Student: The target is translation elongation factor EFTs/EF1B dimerisation domain-containing protein, with this sequence: MHKVIHTYTHPGGQVGVMVEASCETDFAGRTDVFGTFVHDVALQVAAMAPESVEKLMAQDYVKDGSRTIAGLLAAVKEELKEDCAITRFVRWYTVEETKV

The starting nanobody, numbered sequentially along its chain, is: QVQLVESGGGLVQAGGSLRLSCAASGSVSSINTVGWYRQAPGKQRELVAVITIFGSTEYADSVEGRSTISSDNAKNTVYLQLSSLKPEDTAVYYCNAVMFDRDDPDPLDFYWGQGTQVTVSS

Backbone model:
Amino acid sequence: MHKVIHTYTHPGGQVGVMVEASCETDFAGRTDVFGTFVHDVALQVAAMAPESVEKLMAQDYVKDGSRTIAGLLAAVKEELKEDCAITRFVRWYTVEETKV
Amino acid sequence: QVQLVESGGGLVQAGGSLRLSCAASGSVSSINTVGWYRQAPGKQRELVAVITIFGSTEYADSVEGRSTISSDNAKNTVYLQLSSLKPEDTAVYYCNAVMFDRDDPDPLDFYWGQGTQVTVSS
């Protein structure tokens, strides 16, 4: 079991996300396929603020509403031929006015 | 640039209902999601509900079954219908827009409205 942590901070500094993901091997964890997926999950969490991994998996992907996050994960697992998962995440945000 | 204007807040008795509106103007074609948040005195601002450009919705557990988020894309307006209101729903309610720049790999931007006060009397 190999685990990675990926972070995303909104360019304006108002939202930050940390996502933990897993796969079976270190090789899978180093692939562009896996890395891109985990980054897209971080963007999804930043945008949609899911309350749990279960809710996150059921969400429509913000970049393509014809696919769910679970569907994206399934495609990654099929390509890598490994079991992969999002295990946990946190989302922090601060309040800043969009003006001044 | 996007501006968001909330309306529909006010004083309501417990058990009552309100419909909040969030009207967007400016570069509205870039909006990907609209969310409603609320902040009670001394508490952190929390998500209430969110709707995507594709019509998908999510609700916080605290309001599930008592709220409905919907959009009228012709009016660039998102509504939050609150029912069975409780005193703990008293807060300033803020509209939030999440923007996606299709040409940037990390393109989220966030805009907030000024907020509308909802006060639920006991």

Tutor: All the structures, and every verdict on whether binding rises, falls or holds, come from computation rather than measurement.

Student: What does F54→G do in the binder's CDR2?

Tutor: It is predicted to weaken binding. The phenylalanine rests against the target's loop at D64 and G65, whereas glycine keeps no lasting contact. The binder's Y37 and D61 also lose hydrogen bonds. The ring probably helps seat CDR2 by covering the backbone exposed around the target's G65.

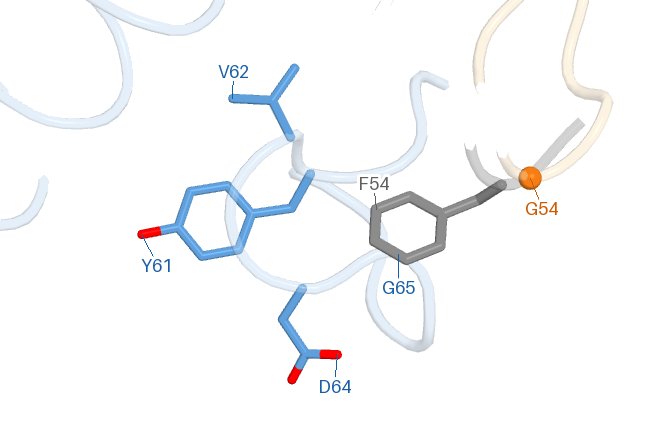
F54→G beside target residues Y61, V62, D64 and G65, with the old side chain gray, the new one orange and the target blue. Only one of the repeated predictions is pictured each time, with dashes for its possible hydrogen bonds; the text follows the consensus of the predictions, so the two can differ.

Student: How about D109→L, in CDR3?

Tutor: Predicted binding stays about the same. Aspartate hydrogen-bonds to the target's H10, and leucine finds no stable partner, so that bond appears dispensable. We keep the starting design as the baseline.

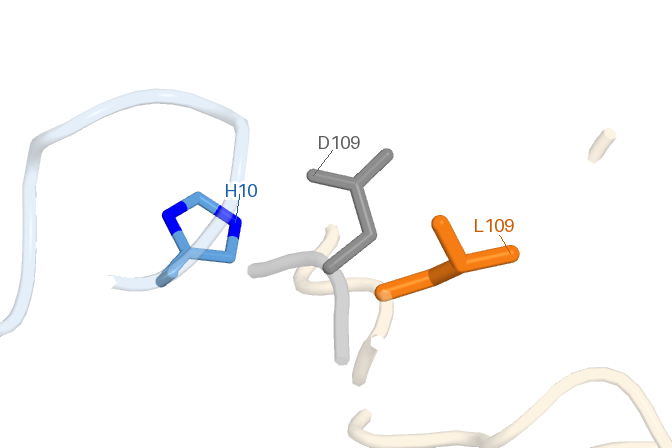
D109→L near the target's H10.

Student: And S56→P, in CDR2?

Tutor: That is predicted to weaken binding sharply. Serine lies against the target's D60 and hydrogen-bonds to it, but the proline design cannot be placed reliably. Proline has no hydrogen-bond donor and restricts the backbone, either of which could be responsible.

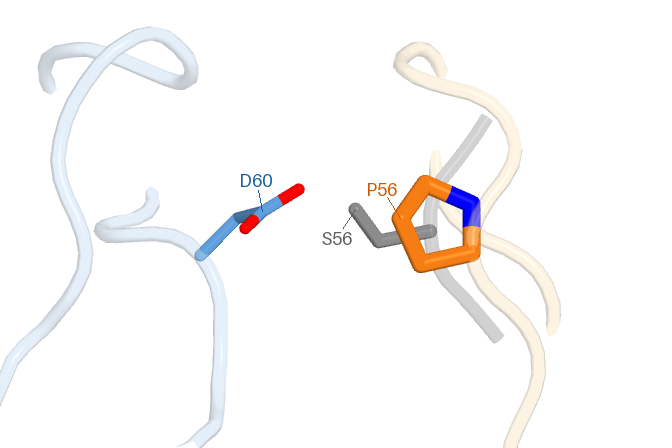
S56→P near the target's D60.

Student: What happens with T33→S in CDR1?

Tutor: There is no appreciable shift in predicted binding. Threonine only grazes the target's A47, M48 and V62, and serine grazes just M48. The missing methyl group seems to contribute little here.

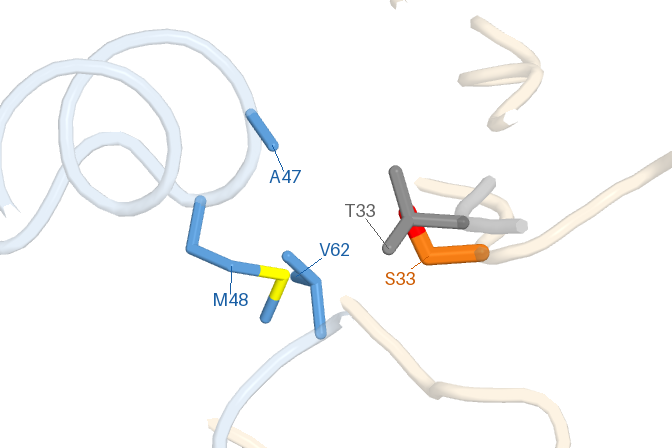
T33→S with target residues A47, M48 and V62.

Student: What about F100→Q, in CDR3?

Tutor: The change is predicted to weaken binding. Phenylalanine sits against the target's V62 and K63, while the glutamine design has an uncertain placement. A polar amide is plausibly a poor partner for valine and the hydrocarbon stretch of lysine.

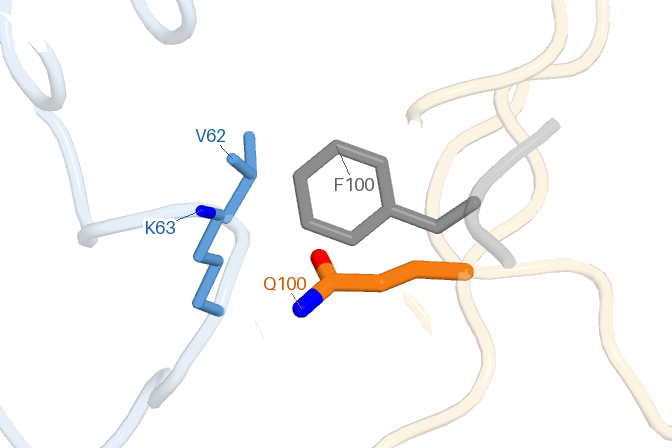
F100→Q beside the target's V62 and K63.

Student: Suppose we combine S56→N/F110→I.

Tutor: Together they are predicted to weaken binding. In the baseline, S56 bonds to the target's D60, and F110 in CDR3 covers the target's H10 and V15. No dependable arrangement emerges for the new design, so neither change can be singled out.

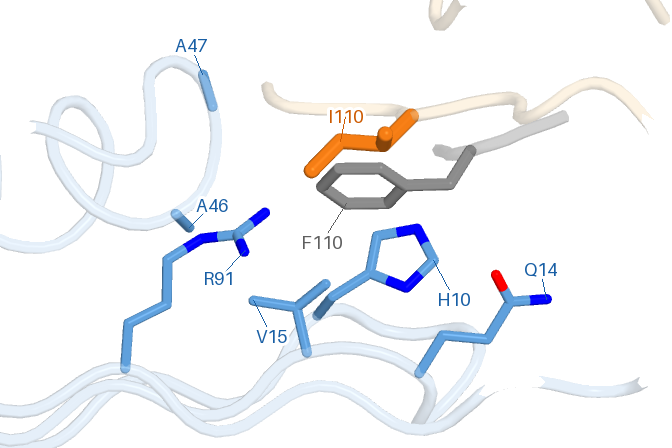
F110→I among target residues H10, Q14, V15, A46, A47 and R91.

Student: How does T52→W/V98→G fare?

Tutor: It is predicted to weaken binding severely. T52 in CDR2 touches the target's M48, and V98 in CDR3 touches the neighbouring A47, both on a helix. Tryptophan might crowd one contact while glycine empties the other, but without a trustworthy structure that remains a guess.

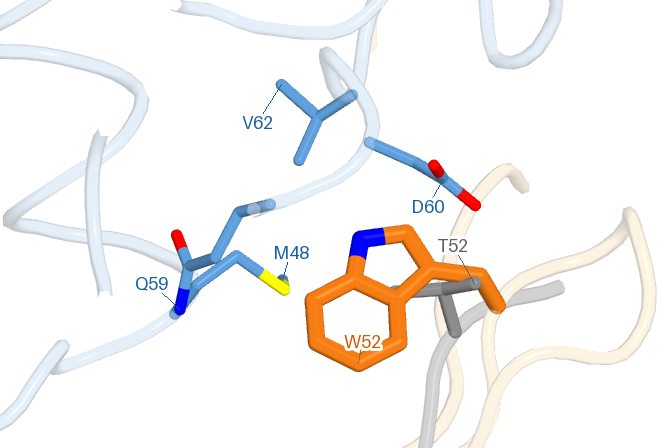
T52→W with target residues M48, Q59, D60 and V62.

Student: And F100→L/D109→N, both in CDR3?

Tutor: Binding is predicted to hold roughly steady. Leucine preserves the packing against the target's V62 and K63, while asparagine only brushes its H10. The binder's R102 gains a hydrogen bond to the target's K63 backbone, and a few contacts elsewhere disappear. Set beside glutamine, leucine suggests that position 100 needs a sizeable nonpolar surface.

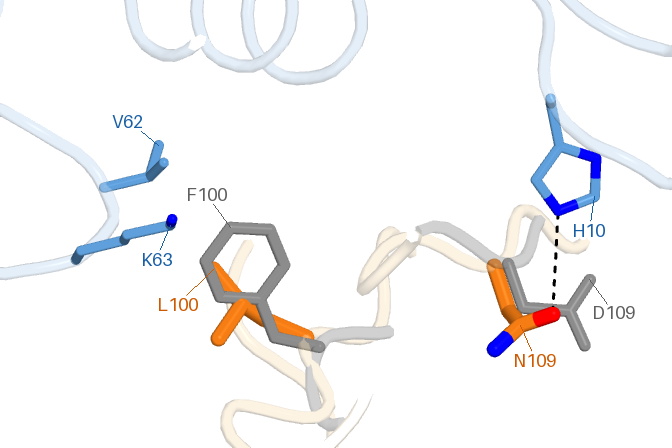
F100→L/D109→N near the target's H10, V62 and K63.

Student: What does F100→Y do?

Tutor: It is predicted to strengthen binding, and it becomes the baseline. Tyrosine keeps a ring against the target's K63, though the V62 contact drops away. Elsewhere the binder's E58 gains a hydrogen bond to the target's Q59, L108 reaches A47, and the F110 backbone bonds to Q14, while Y37 and D61 lose bonds. The added hydroxyl has no evident partner, so the benefit may come from how the whole interface settles.

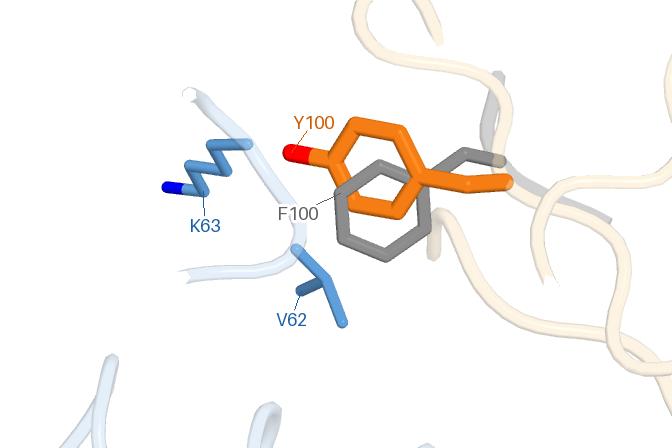
F100→Y beside the target's V62 and K63.

Student: What about D109→V/F110→M on that baseline?

Tutor: The pair is predicted to weaken binding greatly. D109 bonds to the target's H10, and F110 packs against H10, V15 and A46, but the new contacts cannot be modelled with confidence. Since position 109 tolerates leucine, I suspect the loss of the rigid ring at 110, although nothing isolates it.

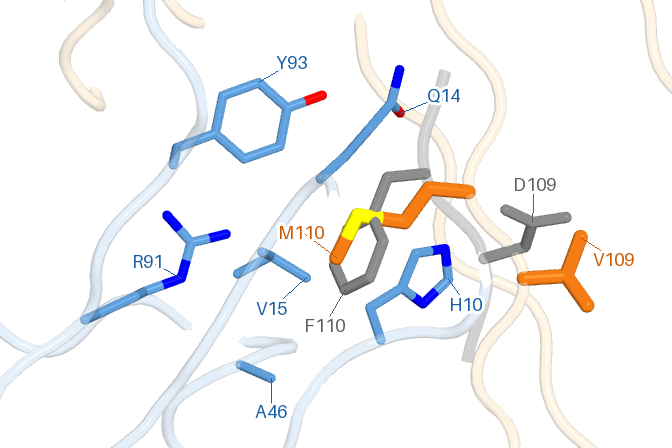
D109→V/F110→M among target residues H10, Q14, V15, A46, R91 and Y93.

Student: And E58→A/D109→Q?

Tutor: This design is predicted to weaken binding. E58 in CDR2 lies along the target's Q59 and hydrogen-bonds to it, whereas alanine makes no persistent contact. Glutamine at 109 merely skims the target's H10. Given the earlier tolerance at 109, losing the glutamate is the likelier cause.

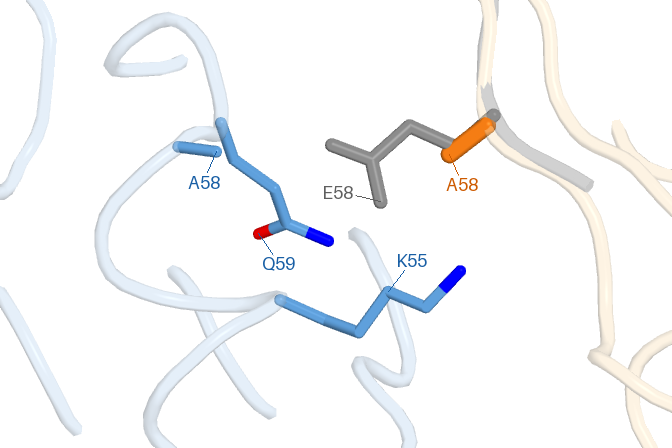
E58→A near the target's K55, A58 and Q59.

Student: How does F54→I turn out?

Tutor: It is predicted to weaken binding substantially. The baseline's ring lies on the target's G65, and the isoleucine design has no reliable placement. With the glycine result, this suggests that a flat ring suits the spot and that hydrophobicity alone is insufficient.

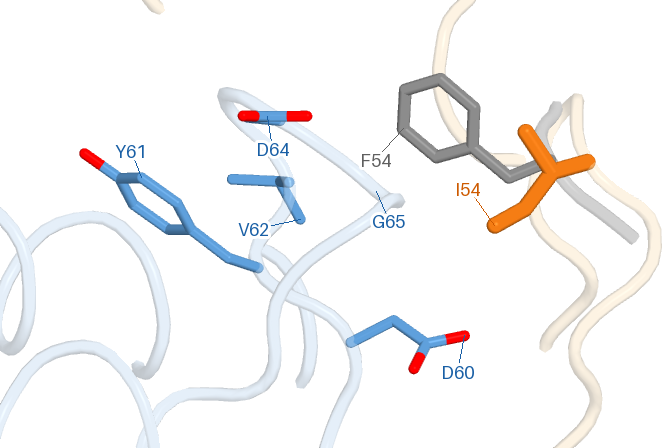
F54→I with target residues D60, Y61, V62, D64 and G65.

Student: What happens with E58→D?

Tutor: Predicted binding is essentially unchanged. The shorter acid gives up the target's Q59 and forms a salt bridge with its K55, so one polar interaction seems to replace another. The baseline keeps glutamate.

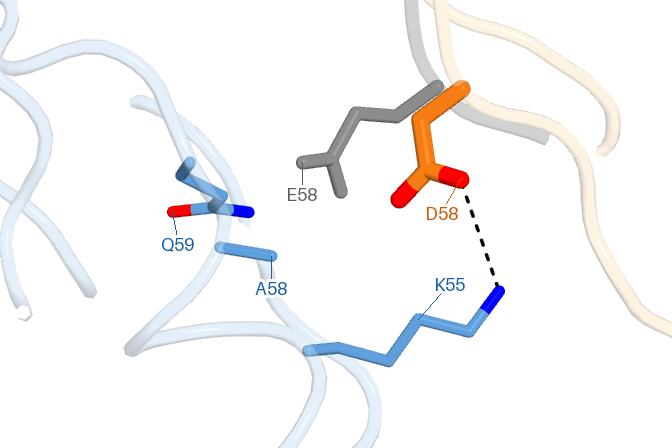
E58→D beside the target's K55, A58 and Q59.

Student: And E58→T?

Tutor: Threonine is predicted to weaken binding. It hardly reaches the target's Q59 and has no charge to offer K55, although the binder's E64 now pairs with that lysine. The variants at 58 together point to a preference for a carboxylate.

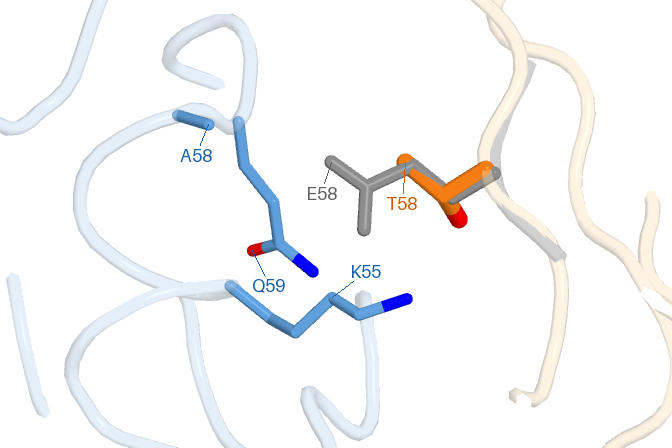
E58→T beside the target's K55, A58 and Q59.

Student: What comes of S56→Y?

Tutor: This change is predicted to strengthen binding. Serine offers a hydrogen bond to the target's D60, while tyrosine spreads across M48, Q59 and D60. Covering that broader surface, including a nonpolar methionine, probably outweighs the lost bond. Y56 joins Y100 in the baseline.

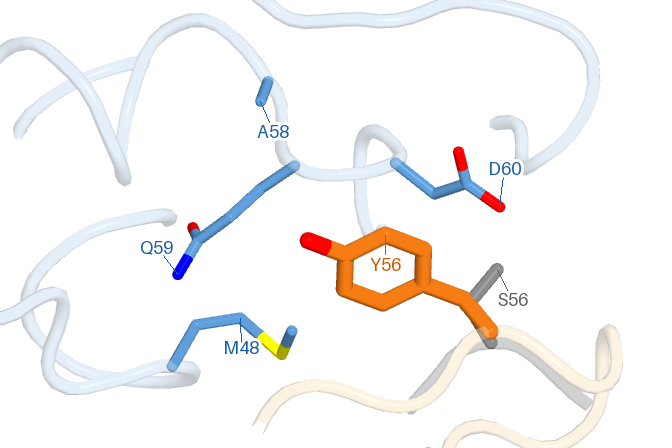
S56→Y with target residues M48, A58, Q59 and D60.

Student: How about R102→L, in CDR3?

Tutor: It makes little difference to predicted binding. Arginine scarcely meets the target's K63, and leucine packs against it. Removing a positive charge near lysine while adding contact sounds useful, but the contacts don't explain why no gain follows. R102 stays.

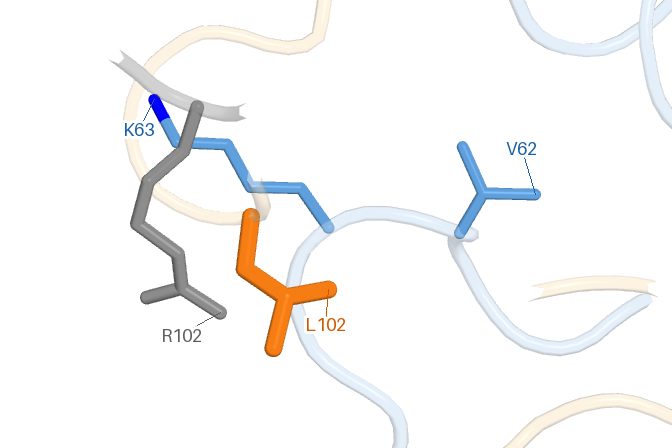
R102→L near the target's V62 and K63.

Student: What does P107→H/L108→I do in the same loop?

Tutor: The combination is predicted to weaken binding. Proline touches the target's L43, whereas histidine bonds to Y8 and packs against Y8 and P11. Leucine spans the target's Y8, L43 and A47, but isoleucine keeps only Y8, with a backbone hydrogen bond. The binder's F110 also loses the target's A46. Reduced coverage of that nonpolar helix face may outweigh the new bonds, though the two changes cannot be separated.

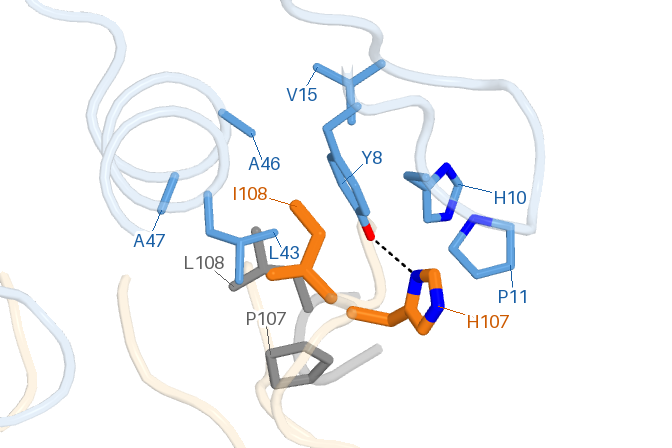
P107→H/L108→I among target residues Y8, H10, P11, V15, L43, A46 and A47.

Student: And T33→V/D106→N?

Tutor: They are predicted to strengthen binding, and both enter the baseline. Valine in CDR1 packs against the target's M48, as threonine does by this stage, but swaps a hydroxyl for a methyl that should suit methionine. Asparagine in CDR3 keeps the contact with the target's P11, while shedding a negative charge and the hydrogen bond to Y8. Either change could supply the gain.

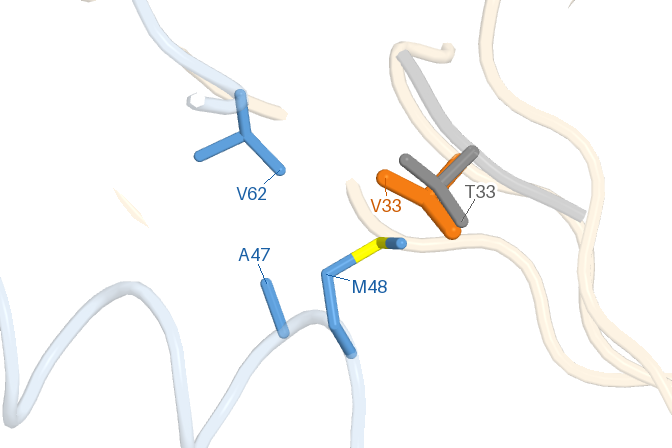
T33→V with target residues A47, M48 and V62.

Student: What about P107→S?

Tutor: Serine is predicted to strengthen binding, so we keep it. It trades proline's contact with the target's L43 for a hydrogen bond to Y8. The binder's N106 leaves the target's P11 and bonds through its backbone to H39, while V33 reaches V62 and F54 reaches K63. Removing proline may let CDR3 settle differently. Histidine here also bonds to Y8, in a design predicted to be weaker, so that bond is no guarantee.

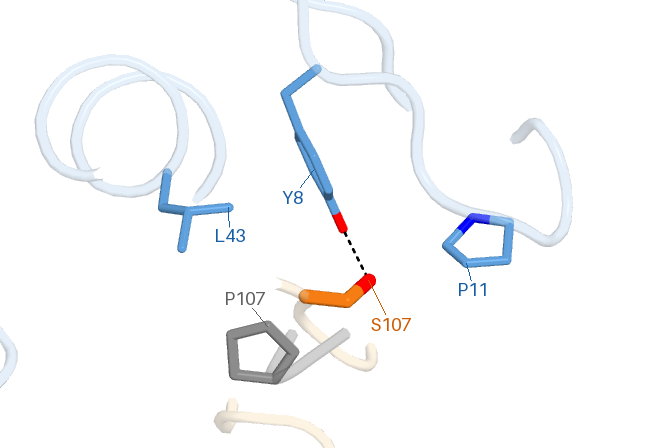
P107→S near the target's Y8, P11 and L43.

Student: Which design comes out best overall?

Tutor: The one carrying T33→V/S56→Y/F100→Y/D106→N/P107→S. It is predicted to bind far more strongly than the start, and its interface is modelled with confidence. Its sequence is: QVQLVESGGGLVQAGGSLRLSCAASGSVSSINVVGWYRQAPGKQRELVAVITIFGYTEYADSVEGRSTISSDNAKNTVYLQLSSLKPEDTAVYYCNAVMYDRDDPNSLDFYWGQGTQVTVSS

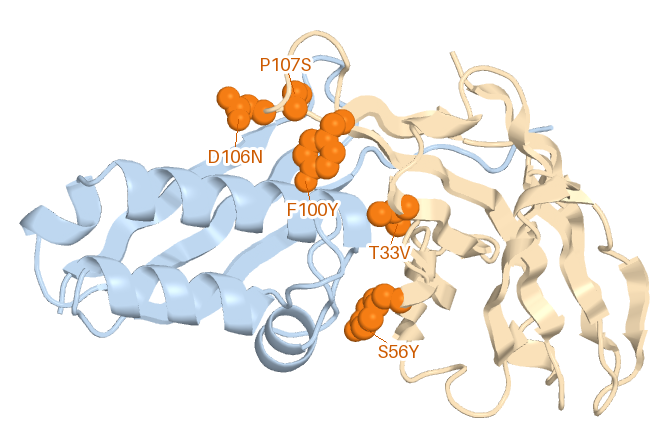
The whole final complex, with the target pale blue, the binder pale orange and side chains that differ from the start as orange spheres.

Student: So what does this target want from a binder?

Tutor: The predictions favor nonpolar cover for the target's helix from L43 to M48. The binder's V33, V50, T52 and Y56 gather around M48, V98 meets A47, and L108 spans L43 and A47. On the target's loop from Q59 to G65, they favor aromatic rings: tyrosine at binder positions 56 and 100, and phenylalanine at 54. F110 is worth keeping against the target's H10, V15 and A46, though it is only ever replaced alongside another change.

Among the polar contacts, they favor an acid at 58 for the target's Q59 or K55, and serine at 107 for its Y8. Binder positions 102 and 109 look more forgiving. The predictions argue against glycine or isoleucine at 54, proline at 56, threonine at 58 and glutamine at 100, and against combining a bulky residue at 52 with glycine at 98.